Biochemist: What is the target here, and what is the binder?

Structural biologist: The target is subunit 4 of prefoldin, from a fungus of the Agaricomycotina, possibly only one domain of it. Prefoldin is a co-chaperone that hands unfolded proteins to the chaperonin. The binder is a nanobody. No laboratory measurement stands behind any of this: the structures and the effects on binding are all computed.

Biochemist: Here are the two sequences, numbered straight along each chain rather than by an antibody scheme.
Target: MSLLPPEEEGDGVEVAWEDQQRINTFSKLNNRLSDIQDLLKAKNEEKEYYDDLSTELELADEDDPQPVMYKIGEAFFYLPLRDARRQLKGDLKKYEKEIEGLESKAEECEKGMKELKVLLYAKFGKQINLETTS
Starting nanobody: EVQLVESGGGLVQPGGSLRLSCTASGMYFLIKELGWYRQAPGNQRELAATITIKGSTNYADSVKGRFTISRDKNTVYLQMNSLKPEDTAVYYCHLIRKSYSSDLYDYWGQGTQVTVSS

Backbone model:
């Protein structure tokens, strides 16, 4: 398997089975990272709504009888202000933990990809392109 | 059901001041923007001032430096100083809410008359 035409004495760099395995692993990590980034985008957008709602509810008087329209699962409920604040605090913590978990997994993918880049570029140099574009 | 109730309108001499207030009632929800629009007889409704959830304000050029919009919870205020006959209009409270699906819904008050006349 040749990645580029040789420009020197006709000798090419051979792609060993181990190199093919590293390239395959890099591709799997890249796909997984892309999936995690999509999940992170969705989770951060959802959390943004709850962050903004938290700011609104912090200004409300505890004695105000007006309910809060709050989404639980796929249903909407009209919660008393105190219950809405409690639920919101819990939901924000849940989003924070989920986002932190996804960020940690993305970091693991990036670290693995960086390690594979070092190995593959050391062997193939400019004959291989592992750069990803957004 | 969301309702907007304005108050504070009336008759004032040129150079005078008025303070409009508007309270949103019915339920709590995410407010993206609150504001005041005005409509003089025979004219289209036009923006006077707006304030966002984060406190950012926007004013029509014709009222800058004379009007101040502020917010306290679900109530928005418009402090109108140095009033001119040209400010005579019905002032409408306007609210934009954001749904969980990011759709925007707007609500209007019934309006309060402001008359500036000597």
């Amino acid at each position: 398997m040749s990645l580029l035409p040789p420009e020197e004495e006709g000798d090419g760099v051979e792609v060993a089975w181990e190199d093919q395995q590293r390239i395959n692993t890099f591709s799997k990590l890249n796909n997984r990272l892309s999936d995690i980034q999509d999940l992170l985008k969705a989770k951060n957008e959802e959390k943004e709504y709850y962050d903004d709602l938290s700011t609104e509810l912090e200004l409300a008087d505890e004695d105000d009888p007006q309910p809060v329209m709050y989404k639980i699962g796929e249903a909407f409920f009209y919660l008393p202000l105190r219950d809405a604040r409690r639920q919101l605090k819990g939901d924000l913590k849940k989003y924070e933990k989920e986002i932190e978990g996804l960020e940690s997994k993305a970091e693991e993918c990036e670290k693995g990809m960086k390690e594979l880049k070092v190995l593959l570029y050391a062997k193939f140099g400019k004959q291989i392109n592992l750069e990803t574009t957004s | 059901e969301v309702q907007l109730v304005e108050s504070g309108g009336g008759l004032v001499q040129p150079g005078g001041s008025l303070r409009l207030s508007c309270t949103a009632s019915g339920m709590y929800f995410l407010i993206k923007e609150l504001g005041w629009y005005r409509q003089a007889p025979g004219n289209q409704r036009e923006l006077a001032a707006t304030i966002t959830i984060k406190g950012s304000t926007n004013y029509a050029d014709s009222v800058k430096g004379r009007f101040t919009i502020s917010r306290d919870k679900n109530t928005v205020y418009l402090q109108m100083n140095s009033l001119k006959p040209e400010d005579t209009a019905v002032y409408y409270c306007h609210l934009i809410r954001k749904s969980y699906s990011s759709d925007l819904y707007d609500y209007w008050g019934q309006g309060t008359q402001v008359t500036v006349s000597s």
What does the site look like?

Structural biologist: It has two characters. One helix offers acidic residues, E48, D52 and E56, with Y49 and L53 among them. Nearby strands and loops offer a greasier surface: P67, M69, A75, F76 and Y78, plus K71. In the starting model, CDR1 and CDR3 make most of the contacts, and framework R71 forms a salt bridge with target E56.

Biochemist: Take L30A first. L30, in CDR1, rests against target Y49 and D52. What happens when it shrinks to alanine?

Structural biologist: Predicted affinity rises, so A30 joins the baseline. A30 still meets Y49 and D52 and adds L53, while binder K98 gains a salt bridge with E48. A small side chain probably suits this crowded spot.

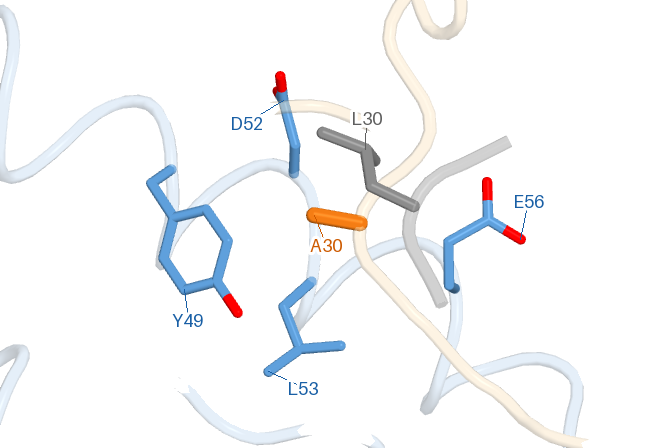
L30A, with the old side chain in gray, the new one in orange and target residues Y49, D52, L53 and E56 in blue. The close-ups each come from a single predicted structure, whose polar contacts are dashed; the discussion ignores those that don't recur across predictions.

Biochemist: Next, two CDR3 substitutions together, K98Y and Y100L. K98 pairs with the acids E48 and D52 and touches Y49; Y100 lies on K71.

Structural biologist: This variant comes out ahead in the prediction, and both substitutions are carried forward. Y98 keeps all three neighbors, now with a hydrogen bond to D52. L100 covers K71, E74, A75 and F76. Leucine's greasy side chain plausibly suits A75 and F76, but the pair can't be split.

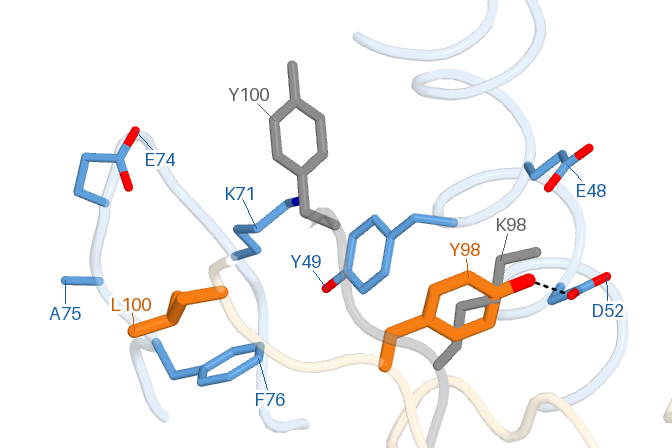
K98Y and Y100L, with the old binder laid onto the new pose, near target residues E48, Y49, D52, K71, E74, A75 and F76.

Biochemist: Now A30M with Y98K. A30 sits against Y49 and L53, and Y98 has its hydrogen bond to D52. Does a longer, greasy residue at 30 work beside a lysine at 98?

Structural biologist: It scores far below the baseline, which stays unchanged. The model can't place either new side chain reliably, so there are no contacts to interpret. Methionine may be too large for position 30, but the lysine could share the blame.

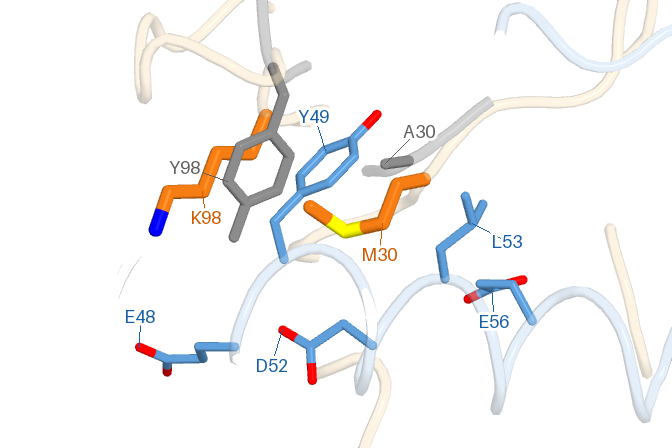
A30M and Y98K, near target residues Y49, D52, L53, E48 and E56.

Biochemist: What about A30R alone? It swaps that small contact with Y49 and L53 for a long, positive side chain, with acids close by.

Structural biologist: Computed binding goes down sharply, and A30 stays. The arginine has no dependable position in the model. This variant isolates position 30, and it suggests that nearby negative charge doesn't make up for the added bulk.

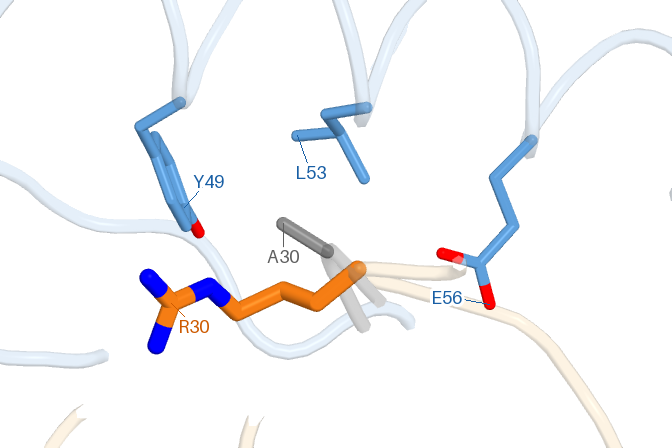
A30R, near target residues Y49, L53 and E56.

Biochemist: A30F with R97L, then. A30 keeps its neighbors Y49 and L53, and R97, in CDR3, lies against M69.

Structural biologist: The prediction puts it far behind, so neither is kept. Neither new side chain is placed with confidence. Phenylalanine's size is a likely problem at 30, though the change at 97 may contribute as much.

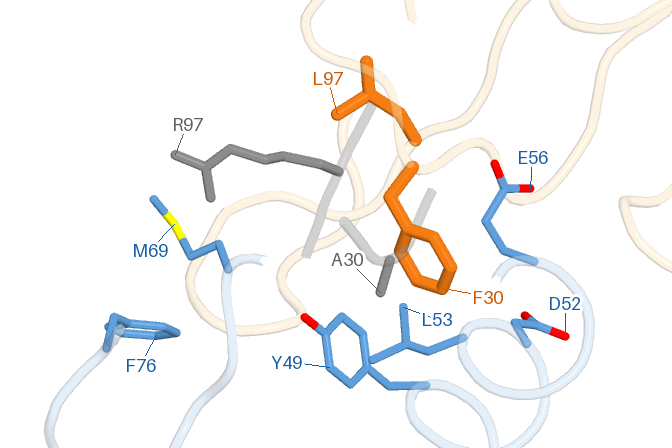
A30F and R97L, near target residues Y49, D52, L53, E56, M69 and F76.

Biochemist: K54R is a gentler swap. K54, in CDR2, forms a salt bridge with D52. Does arginine do anything different?

Structural biologist: Predicted affinity hardly moves, and K54 remains. R54 pairs with D51 as well as D52, yet the extra partner brings no clear gain. Both residues are positive, which probably explains the similar result.

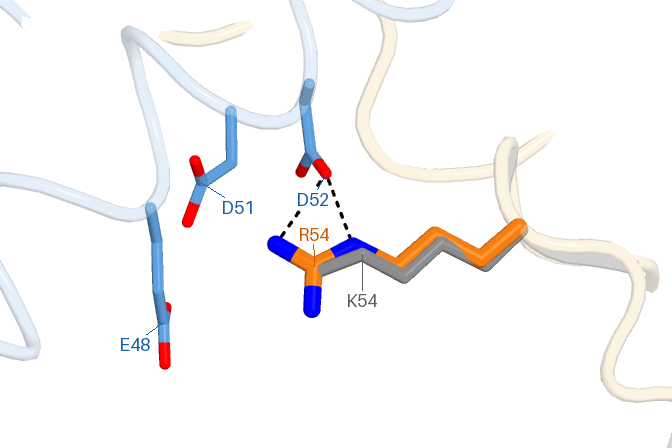
K54R, near target residues E48, D51 and D52.

Biochemist: Now M27D and I31L, both in CDR1. M27 covers P67, M69 and Y78, while I31 touches E56.

Structural biologist: Computed binding falls a long way, and the baseline holds. D27 keeps only Y78, L31 has just a faint contact with D52 and E56, and neighboring Y28 loses its hydrogen bond to D64. A negative charge is probably a poor replacement for methionine on this greasy patch, although I31L could also matter.

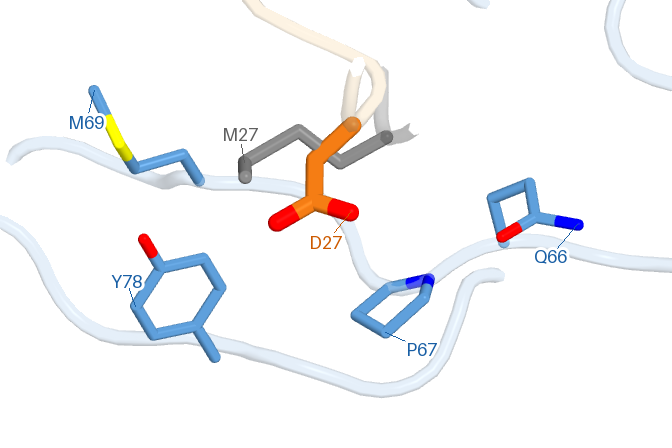
M27D, near target residues Q66, P67, M69 and Y78.

Biochemist: R97L turns up again, this time by itself. R97's one contact is M69, so how does leucine compare?

Structural biologist: It scores far below the baseline, so R97 stays. L97 scarcely reaches M69, and F29 loses its contact there too, while I53 gains one with E56. These small shifts don't really explain so large a drop.

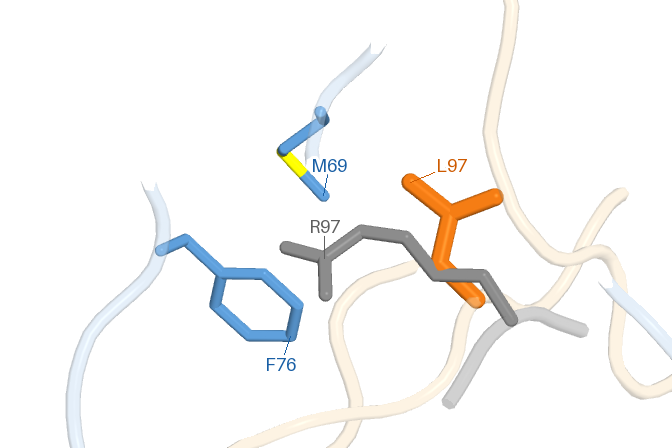
R97L, near target residues M69 and F76.

Biochemist: And R97Y with L100F? That puts two aromatic rings in CDR3, one replacing the arginine at M69, the other replacing the leucine over K71, E74, A75 and F76.

Structural biologist: It lands far behind in the prediction, and both originals stay. The model gives no trustworthy position for either ring. Losing R97 may be enough, since R97L alone also does badly, but the effect of L100F can't be separated.

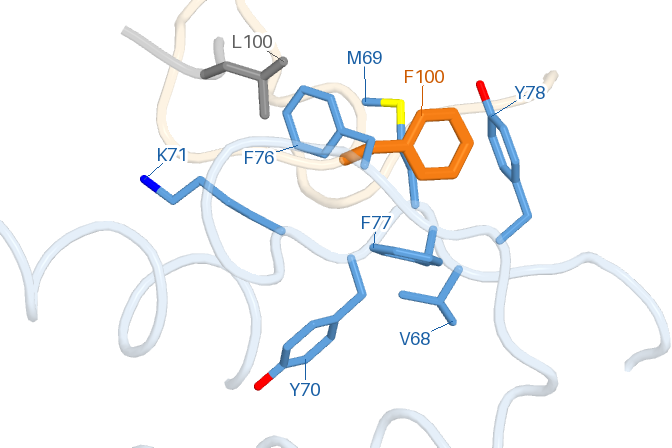
L100F, with the variant laid onto the earlier design's pose, near target residues V68, M69, Y70, K71, F76, F77 and Y78.

Biochemist: Back to CDR1 with M27K and F29Y. M27 has its greasy patch of P67, M69 and Y78; F29 also lies on M69.

Structural biologist: Predicted affinity drops steeply, so neither is adopted. K27 holds on to P67 and Y78 but loses M69, while Y29 keeps M69. Binder K32 even gains a salt bridge with E48. A charged side chain is probably a poor match for the patch, though F29Y isn't tested alone.

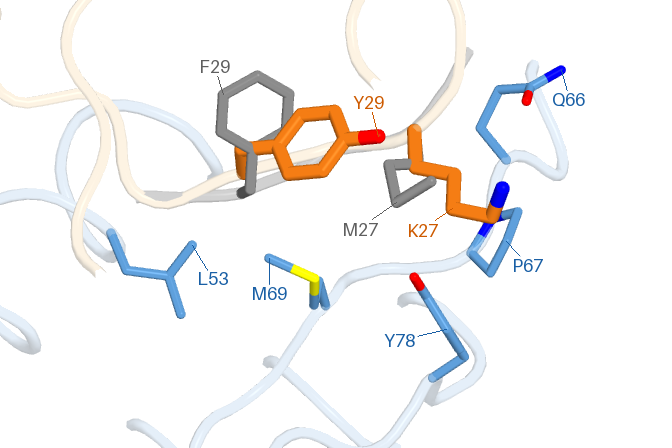
M27K and F29Y, near target residues L53, Q66, P67, M69 and Y78.

Biochemist: G26L and I53H come next. G26 only grazes Q66 and P67; I53, in CDR2, rests on D52 and T55.

Structural biologist: This variant scores below the baseline, which stands. That is surprising on contacts alone: L26 settles on Q66, and H53 keeps its neighbors and adds a hydrogen bond to E56. M27 does lose M69, but that is thin evidence for a cause.

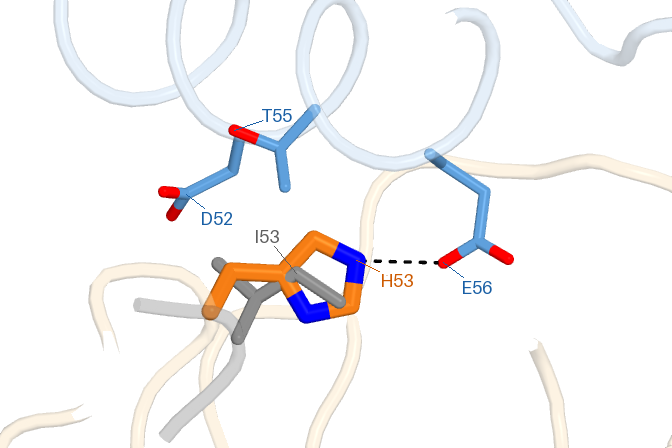
I53H, near target residues D52, T55 and E56.

Biochemist: What about Y28H? Y28 touches L57, A60, D64, Q66 and V68, hydrogen-bonds to D64, and pairs backbone to backbone with P67 and M69.

Structural biologist: The prediction is essentially level, so Y28 stays. H28 gives up A60 but keeps the other contacts, the D64 hydrogen bond and the backbone pairing. Histidine is also a polar aromatic, which probably makes it a fair stand-in.

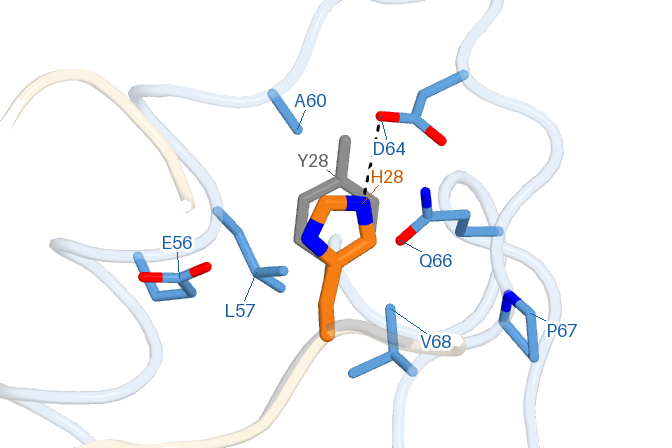
Y28H, near target residues E56, L57, A60, D64, Q66, P67 and V68.

Biochemist: Then Y28F with Y98G. The first removes the hydroxyl from Y28, which bonds to D64; the second removes the whole side chain that bonds to D52.

Structural biologist: Computed binding is far lower, and both tyrosines remain. F28 retains the packing and backbone pairing but not the D64 hydrogen bond. G98 has only a slight touch on Y49, and L100 loses E74 and A75. Glycine's missing side chain is the larger loss of contact, but the two effects aren't separated.

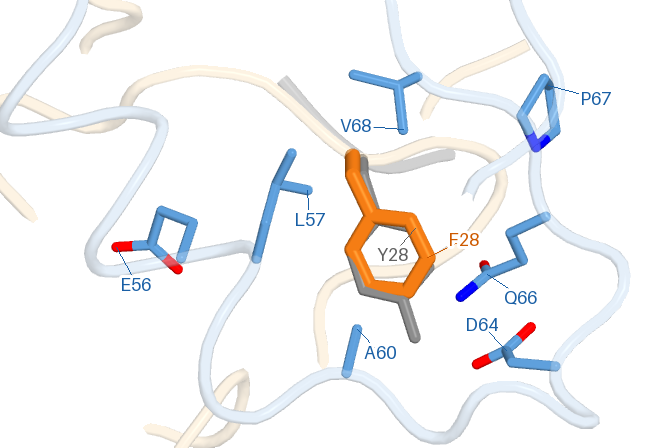
Y28F, near target residues E56, L57, A60, D64, Q66, P67 and V68.

Biochemist: M27A with L100W trims one greasy residue and enlarges another. M27 covers P67, M69 and Y78; L100 covers K71, E74, A75 and F76.

Structural biologist: It comes out behind in the prediction, so neither goes forward. A27 loses M69, though its backbone gains a hydrogen bond to Q66. W100 keeps only E74. Alanine is probably too short and tryptophan too bulky, but the fall belongs to the pair.

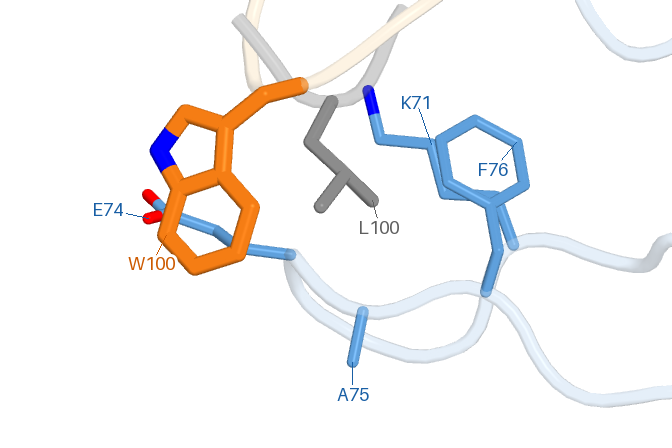
L100W, near target residues K71, E74, A75 and F76.

Biochemist: Y28G and R97K? One strips the ring from Y28, with its many contacts around D64; the other keeps a positive charge at 97, beside M69.

Structural biologist: Predicted affinity falls heavily, and the baseline is kept. The binder shifts on the target, neither new residue holds a lasting contact, and M27 leaves its patch entirely. Losing the aromatic side chain at 28 may loosen the grip, but R97K could contribute.

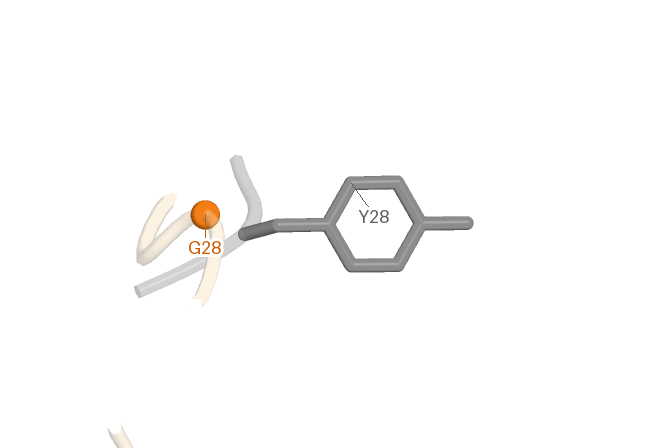
Y28G, with the old binder laid onto the new pose and no target residue close enough to be drawn.

Biochemist: Now I53S with S102L. I53 lies against D52 and T55, whereas S102, in CDR3, has no settled contact with the target.

Structural biologist: This one scores above the baseline, and both substitutions are adopted. S53 hydrogen-bonds to D52 and keeps T55. L102 reaches E46, Y49 and K71, and the backbones of G26 and M27 both bond to Q66. A small polar residue beside an acid and a new greasy contact on Y49 are both plausible helps, but they arrive together.

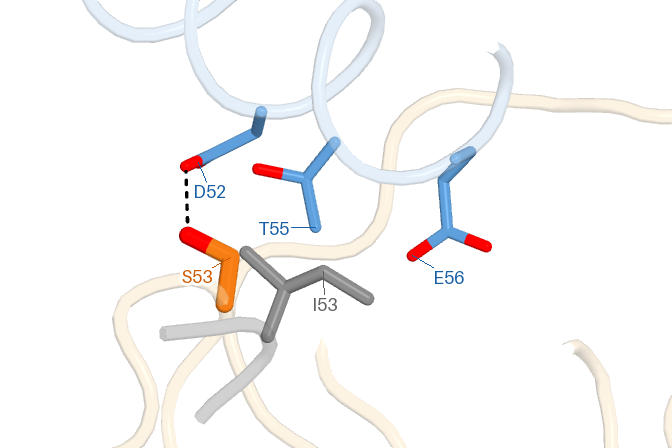
I53S, near target residues D52, T55 and E56.

Biochemist: So which design stands as the best overall?

Structural biologist: This one, which carries L30A, I53S, K98Y, Y100L and S102L. Its predicted affinity is far above the starting design's, and the model is confident of the interface.
Final nanobody: EVQLVESGGGLVQPGGSLRLSCTASGMYFAIKELGWYRQAPGNQRELAATITSKGSTNYADSVKGRFTISRDKNTVYLQMNSLKPEDTAVYYCHLIRYSLSLDLYDYWGQGTQVTVSS

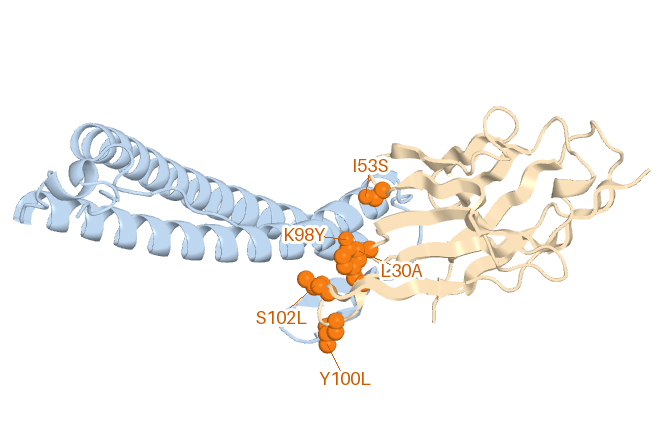
The whole final complex, with the target in pale blue, the binder in pale orange and the side chains that differ from the start as orange spheres.

Biochemist: What, then, does this target want from a binder?

Structural biologist: The predictions favor matching its two characters. On the greasy side, position 27 favors methionine over P67, M69 and Y78; aspartate, lysine and alanine all come with losses, each alongside another change. Position 28 favors a polar aromatic, tyrosine or histidine, that can bond to D64. Leucine suits 100, against A75 and F76, and the larger rings tried there fare worse, again in pairs.

Biochemist: And along the acidic helix?

Structural biologist: Position 30 favors alanine: leucine scores lower, and arginine alone is far worse. Tyrosine at 98 and serine at 53 both hydrogen-bond to D52, while leucine at 102 adds contact with Y49. Positive residues also fit: K32 pairs with E48, R71 with E56, and either lysine or arginine serves at 54.

Biochemist: What should a designer avoid?

Structural biologist: Bulk at 30, charge at 27, and glycine at 28 or 98, though the glycines were only modelled with partners. Leave R97 alone too. Every variant that changes it is predicted to be far worse, including R97L by itself, even though its contact with M69 is slight and absent from the final model. The contacts don't tell us why.